Engineer: How does a nanobody hold a surface where greasy strand residues lie beside charged loops, so that covering one risks stripping water from the other? The target is a putative ubiquitin from Marseilleviridae.

Target sequence: MTKYYGTMQLFVKRFTERKVVTHTIDVDGDATVELLKHMIWQKTGILTSKQKLYCNGRCGFSNDAIIRNAFIKESTIFLS

Starting nanobody: QVQLVESGGGLVQSGDSLRLSCTASGRISRFLAVGWYRQAPGKRRELVADIYRDGDIDYADSVKGRFTISRDNTKDTVYLQMNSLKPEDTAVYYCNAISEELFQSYWGKGTQVTVSS

Backbone model:
């Protein structure tokens, strides 16, 4: 029986010319980083191929990585 | 290891004020951002206010004009002055700090704020 991890809340901060903007994203813990990047695109307009994500000293997250393995609930992700 | 300790929460009536404090175990001036988030029962955690190392400040729309974030680097403390409190402000308030070097995120354990009508 496969365990469902549930929805994870993540905070995405991006720097704009004038200020930092924080976006809240709810994503399935069993989803991939690719889906997360699509959701970020929906909120920001930044193409998934141009998104560089930084979180808790890590970067270079693979698009096929699973959200619950890559991030902790309520983590802050910086988008550059 | 960074530890963040929130204080100042409590039970108050609508229209009252409270001041929350978040004290860091290290130098608060070295963080890229320090801020306050809140989470009401059954709801998502939401940003309330951030103060950045360069002094930029961001507020959630729901608190603009009522809440003020400030920083005292000599006490390694960030404050949230909450005026004109409403029942809708009832939540656990969490301090969050983000290091610049590694974008590491640190959370406090939270302090309860309850606003009765």
């Amino acid at each position: 029986m496969t365990k469902y991890y549930g929805t994870m809340q993540l905070f995405v901060k991006r720097f704009t010319e004038r200020k930092v903007v924080t976006h809240t994203i709810d994503v399935d813990g069993d989803a991939t980083v690719e889906l997360l990047k699509h959701m970020i695109w929906q909120k920001t307009g930044i193409l998934t191929s141009k998104q560089k994500l930084y979180c808790n000293g890590r970067c270079g997250f693979s698009n096929d990585a699973i959200i619950r393995n890559a991030f902790i609930k309520e983590s802050t992700i910086f988008l550059s | 290891q960074v530890q963040l300790v929130e204080s100042g929460g409590g039970l108050v009536q609508s229209g009252d004020s409270l001041r929350l404090s978040c004290t860091a175990s290290g130098r608060i001036s070295r963080f890229l951002a320090v801020g306050w988030y809140r989470q009401a029962p059954g709801k998502r955690r939401e940003l309330v206010a951030d103060i950045y190392r360069d002094g930029d400040i961001d507020y959630a729309d729901s608190v603009k004009g009522r809440f003020t974030i400030s920083r005292d680097n000599t006490k390694d403390t960030v404050y949230l002055q909450m005026n004109s409190l409403k029942p809708e402000d009832t939540a656990v308030y969490y301090c969050n700090a983000i290091s610049e070097e590694l974008f590491q995120s640190y959370w406090g354990k939270g302090t309860q704020v309850t606003v009765s009508s």

Analyst: Every structure and binding outcome here is a model's prediction, not an observation. Numbering is sequential along each chain, not by an antibody scheme. At the start, the binder's framework covers target Q9, F11 and E74, CDR2 meets K13 and V20, and CDR3 lies against Y54, N56 and F78.

Engineer: Binder L32 in CDR1 has no steady contact, and S105 in CDR3 makes a backbone hydrogen bond to target N56. Does L32I+S105D give the target a stronger partner?

Analyst: A much stronger one, by prediction, and it becomes the incumbent. I32 packs on target F15 and V20, while D105 hydrogen-bonds to T76 and rests on F78. The pose shifts: binder D50 and Y52 release target K13, Y52 bonds to V20's backbone, and binder Q39 reaches E74. Neither change can take sole credit.

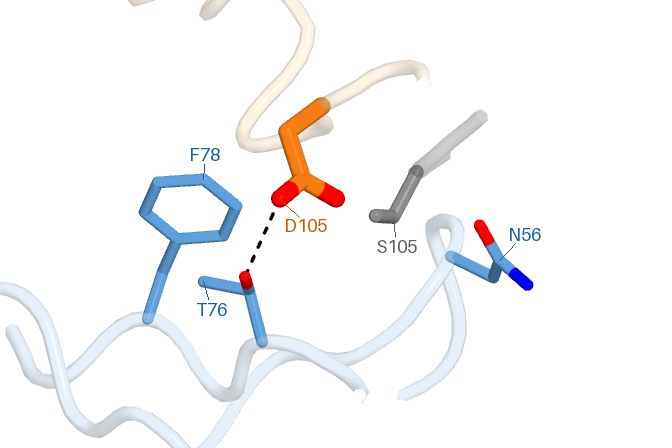
S105D near target N56, T76 and F78, with the old side chain gray, the new orange and target residues blue. Dashes in these pictures mark polar contacts in a single prediction; some don't hold up in repeat predictions, and the text doesn't count them.

Engineer: In CDR3, E100 touches target F15, and F103 touches F15, Y54 and S80. Would E100M+F103V strengthen the grip?

Analyst: No, predicted binding stays roughly level, so the incumbent stays. M100 keeps F15, and V103 packs on F78 instead. Both sites may be tolerant, or the effects may cancel.

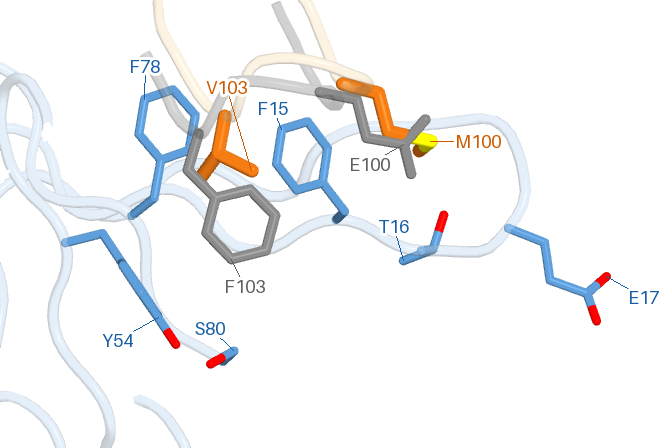
E100M+F103V near target F15, Y54, F78 and S80.

Engineer: Y52 in CDR2 packs on target K19 and V20 and bonds to V20's backbone. True or false: Y52R costs binding.

Analyst: True, the predicted loss is large. R52 keeps only K19, and binder D58 loses its salt bridge to that lysine. A positive charge probably sits badly beside it.

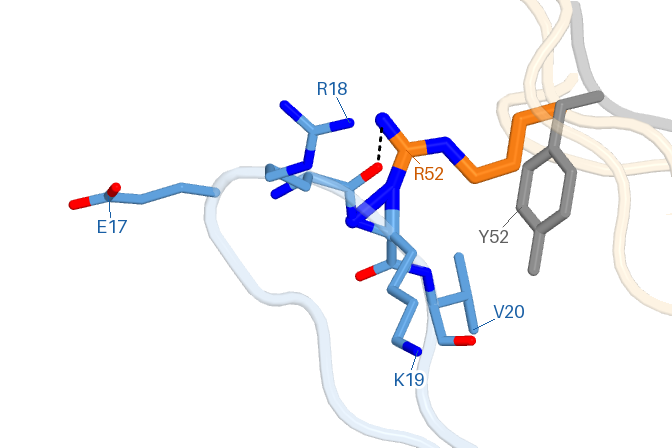
Y52R near target R18, K19 and V20.

Engineer: Does Y52L, replacing those same contacts, make a stronger partner?

Analyst: No, a far weaker one in the model, with no reliable pose. Leucine lacks tyrosine's flat ring and hydroxyl, so hydrophobicity alone seems insufficient.

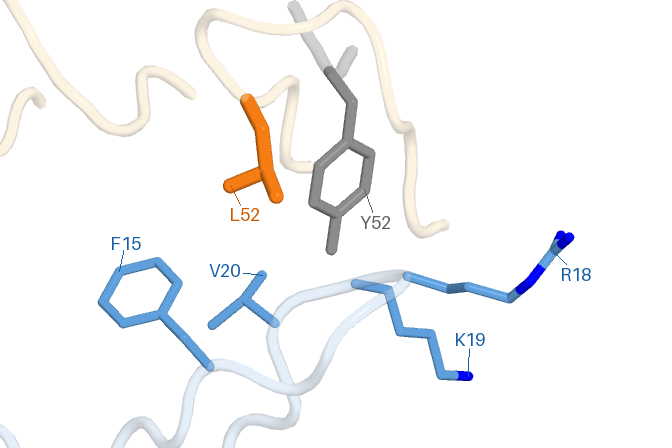
Y52L near target K19 and V20.

Engineer: Q104 in CDR3 only grazes target N56 and F78. Would changing it along with that tyrosine, Y52W+Q104H, tighten the grip?

Analyst: No, the computed grip weakens sharply, and the pose is uncertain. The changes aren't separated, though the other substitutions at 52 suggest that tyrosine's particular shape and bonding matter.

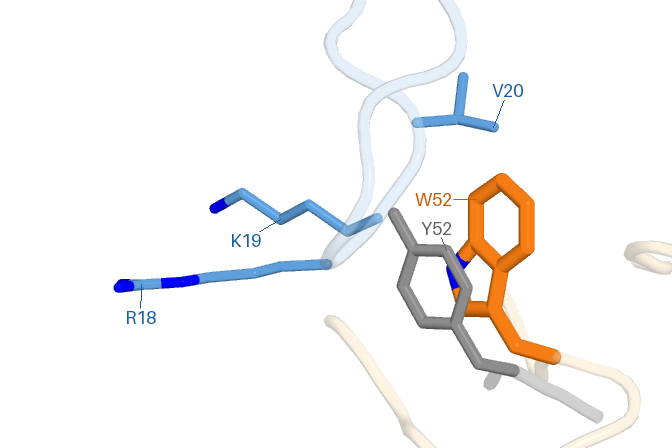
Y52W near target R18, K19 and V20.

Engineer: I32 packs on target F15 and V20, and D56 in CDR2 forms a salt bridge with K19. True or false: I32V+D56T costs binding.

Analyst: True, much is predicted to go. V32 merely brushes F78, and T56 has no lasting contact. Reduced bulk, the missing charge or both could be responsible.

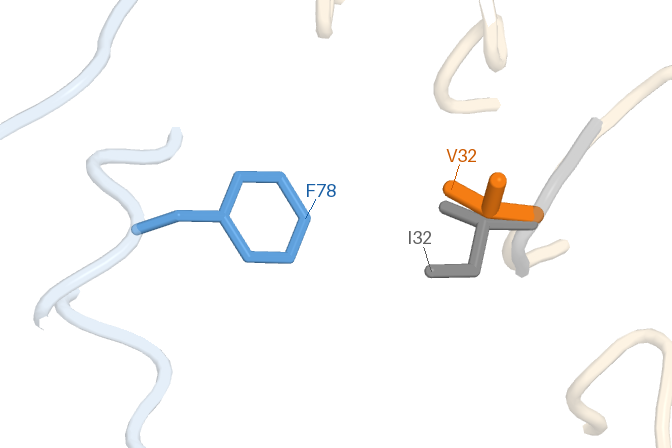
I32V near target F78, with the old binder overlaid on the new pose.

Engineer: D54 in CDR2 pairs with target R18. Does D54W make a stronger partner?

Analyst: No, a far weaker one is predicted. The salt bridge goes and the pose shifts, with W54 taking target F15 and V20 while I32 loses both. The large ring apparently displaces useful packing.

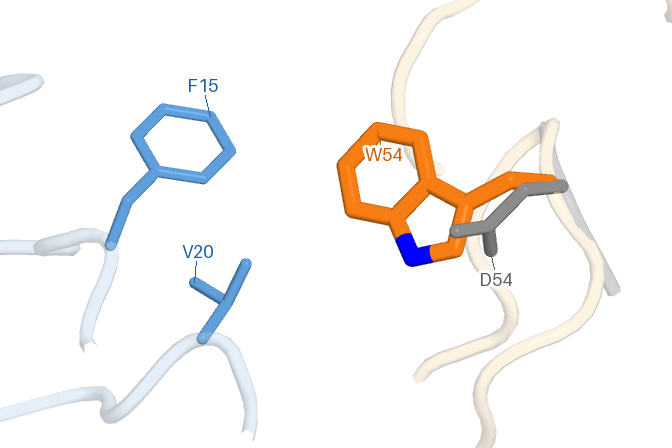
D54W near target F15 and V20, with the old binder overlaid on the new pose.

Engineer: D58 in CDR2 pairs with target K19, and N96 in CDR3 hardly reaches K13. Would D58F+N96W strengthen the grip?

Analyst: No, the modelled grip is much weaker, without a dependable pose. Losing a salt bridge or crowding the interface could each explain it.

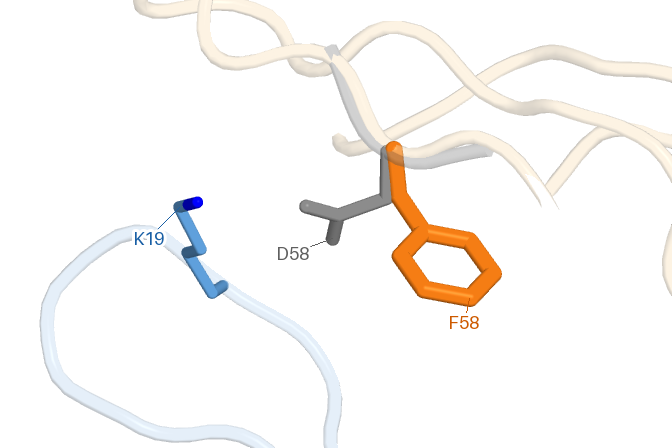
D58F near target K19, with the variant overlaid on the earlier pose.

Engineer: D105 bonds to target T76 and packs on T76 and F78. True or false: D105L costs binding.

Analyst: True, the model predicts a heavy loss and settles on no pose. Leucine is similar in size but its side chain cannot hydrogen-bond, which suggests that aspartate's polar tip matters.

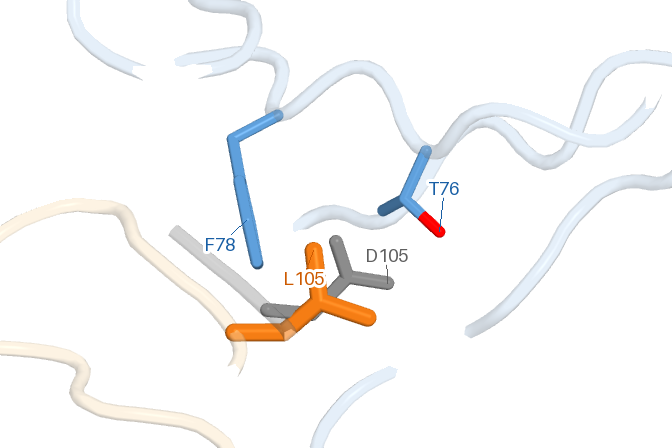
D105L near target T76 and F78.

Engineer: E100 rests on target F15. Does E100R make a stronger partner?

Analyst: Yes, a stronger one in the prediction, and it is the new incumbent. R100 keeps F15 and adds a hydrogen bond to target T16's backbone. Its long chain probably allows packing and bonding at once.

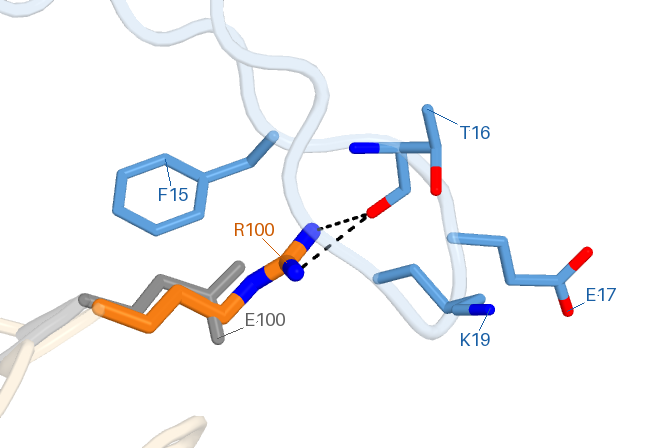
E100R near target F15, T16 and E17.

Engineer: Back at D105, with its hold on target T76 and F78, would D105H strengthen the grip?

Analyst: No, predicted binding falls steeply. H105 bonds to target N56 and T76's backbone, but the pose shifts, costing I32 its V20 contact and Y52 its K19 contact. Aspartate seems to suit the incumbent's alignment in a way that other hydrogen bonds don't replace.

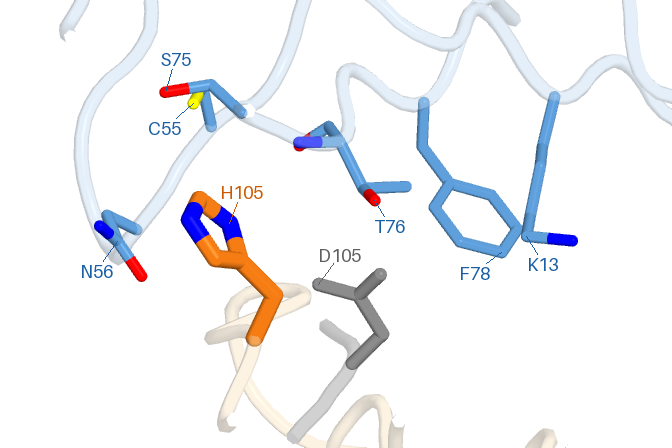
D105H near target N56, S75, T76 and F78.

Engineer: Y52 holds target K19 and V20, while R100 holds F15 and T16. True or false: Y52R+R100W costs binding.

Analyst: True, a great deal in the model. R52 scarcely reaches K19, and W100 spreads over K13, R14, F15 and F78 without the T16 bond. Y52R is already damaging alone, so this says little about the tryptophan.

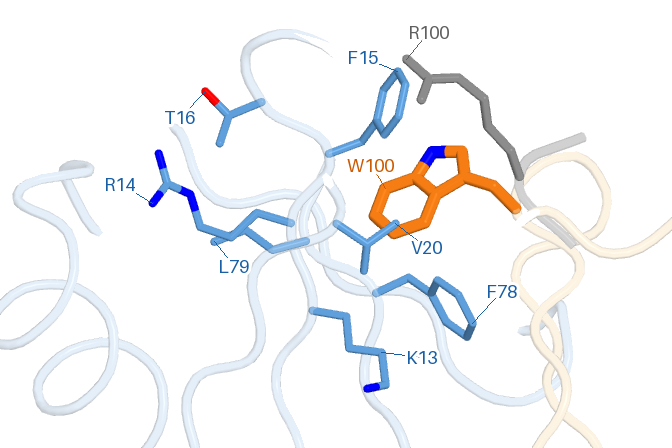
R100W near target K13, R14, F15 and F78.

Engineer: D58 pairs with target K19, and I98 in CDR3 nestles among K13, F15, V20 and F78. Does D58A+I98F make a stronger partner?

Analyst: No, it is predicted to be far weaker, with no trustworthy pose. Phenylalanine may overfill that space, or the lost charge may matter; the pair can't tell us which.

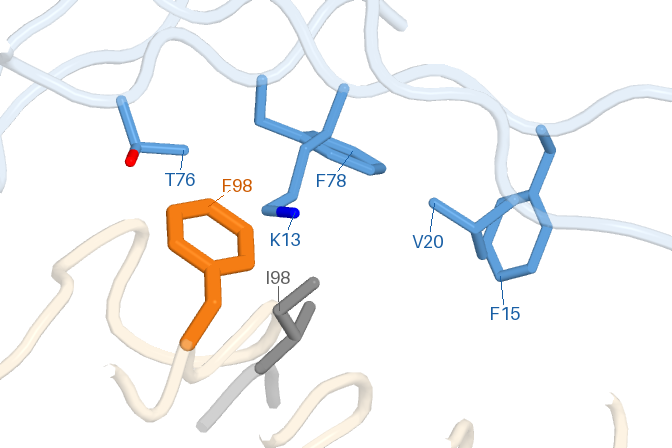
I98F near target K13, F15, V20 and F78.

Engineer: F103 lies against target F15, Y54, F78 and S80. Would F103Y strengthen the grip?

Analyst: No, computed binding is about the same, and the incumbent stands. Y103 touches the same residues, and its hydroxyl appears to add nothing.

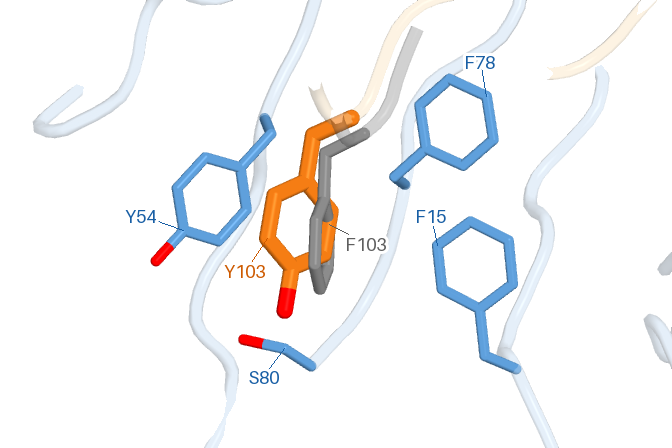
F103Y near target F15, Y54, F78 and S80.

Engineer: True or false: F103H, on that same patch, costs binding.

Analyst: False, predicted binding is retained, though without a gain to carry forward. H103 gives up target S80 but keeps the aromatic neighbours, so a smaller, more polar ring seems adequate.

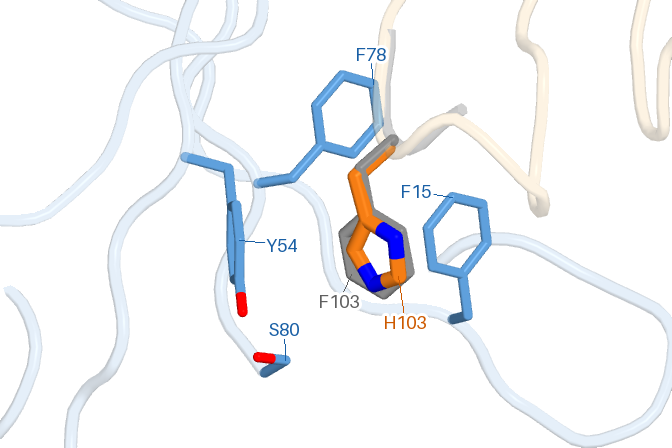
F103H near target F15, Y54, F78 and S80.

Engineer: I32 touches target F15 and V20, and F103 still covers its aromatic patch. Does I32F+F103Y make a stronger partner?

Analyst: Yes, the model finds it stronger, and it becomes the incumbent. F32 packs on target F15, R18 and K19, while Y103 adds a backbone-to-backbone bond with G57. Since F103Y alone is neutral, the gain probably comes from F32, whose ring can lie along the basic residues' carbon chains.

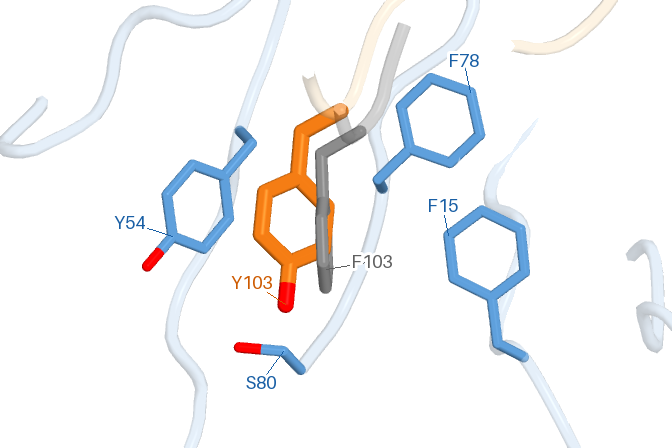
F103Y near target F15, Y54, F78 and S80.

Engineer: Q104 now packs on target N56. Would Q104M strengthen the grip?

Analyst: No, modelled binding hardly moves, so glutamine stays. M104 makes the same contact, suggesting that the amide is dispensable.

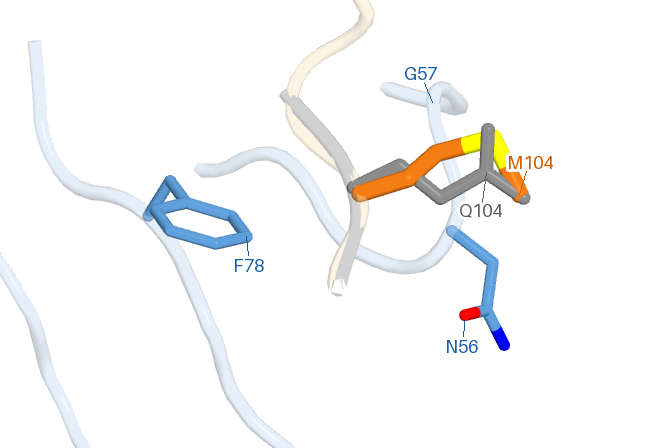
Q104M near target N56, G57 and F78.

Engineer: R100 packs on target F15 and now bonds to the backbones of T16 and E17. True or false: R100W alone costs binding.

Analyst: True, the computed loss is large. W100 touches target K13, R14, F15, V20 and F78, but both backbone bonds vanish and binder F32 leaves R18 and K19. The bulky ring likely disrupts the hold on this loop.

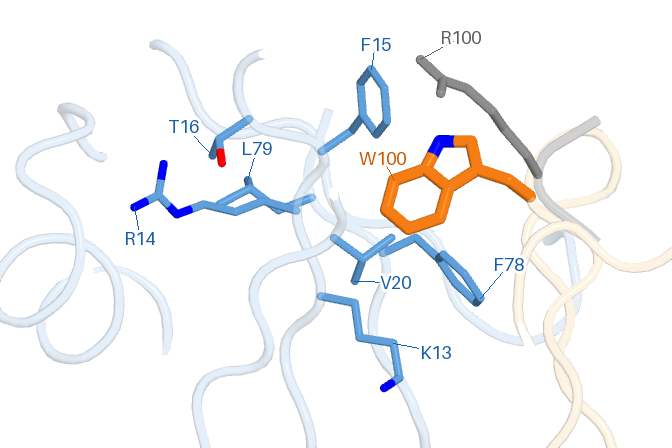
R100W near target K13, F15, T16, V20 and F78.

Engineer: F32 lies on target F15, R18 and K19. Does F32Y make a stronger partner?

Analyst: No, a weaker one by prediction. Y32 bonds to the R18 and K19 backbones, but stops packing on R18, and binder R100 loses its E17 bond. The new bonds may not repay those losses and the cost of taking a hydroxyl out of water.

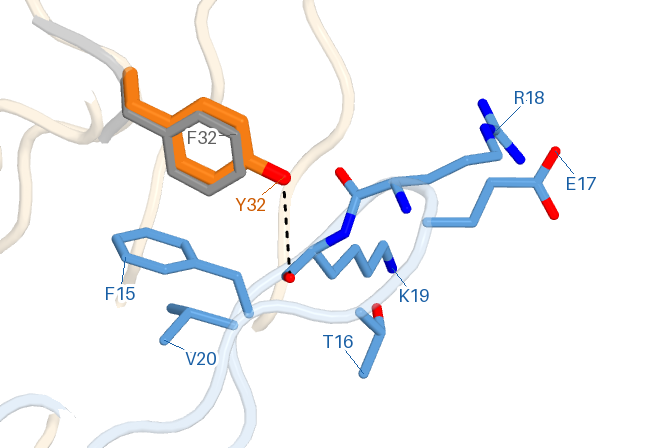
F32Y near target F15, E17, R18 and K19.

Engineer: Which candidate is best overall?

Analyst: The one carrying L32F+E100R+F103Y+S105D relative to the start. It is predicted to bind far better, with a confidently modelled interface.

Its sequence: QVQLVESGGGLVQSGDSLRLSCTASGRISRFFAVGWYRQAPGKRRELVADIYRDGDIDYADSVKGRFTISRDNTKDTVYLQMNSLKPEDTAVYYCNAISRELYQDYWGKGTQVTVSS

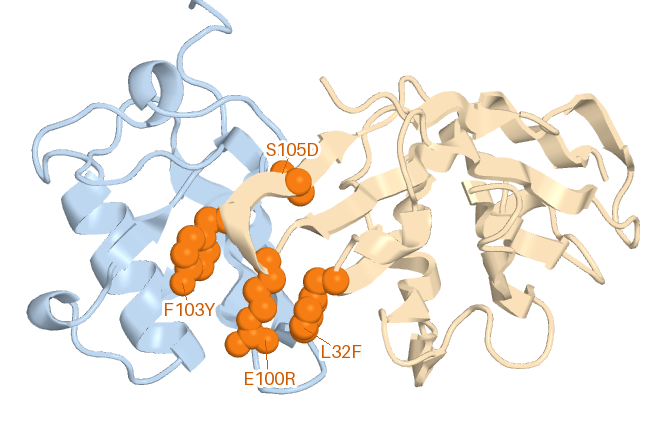
The whole final complex, with the target pale blue, the binder pale orange and side chains that differ from the start as orange spheres.

Engineer: What does this target want from a binder?

Analyst: The predictions favor hydrophobic packing around target F15, with well-placed polar contacts nearby. Binder position 32 suits phenylalanine, 52 tyrosine for target K19 and V20, 100 arginine for the T16 and E17 backbones, and 105 aspartate for T76. Aspartates at binder 54, 56 and 58 complement target R18 and K19, and I98 packs centrally, although of these only 54 is changed in isolation. Binder framework residues Y37, Q39, R44, R45 and W107 cover target Q9, F11, D26 and E74, but go untested. Positions 103 and 104 allow some latitude.

The model argues against replacing Y52 or D105, stripping CDR2's negative charges, or putting tryptophan at 54 or 100. Here, extra contacts tend to be a poor trade when they displace those already holding the target's loop.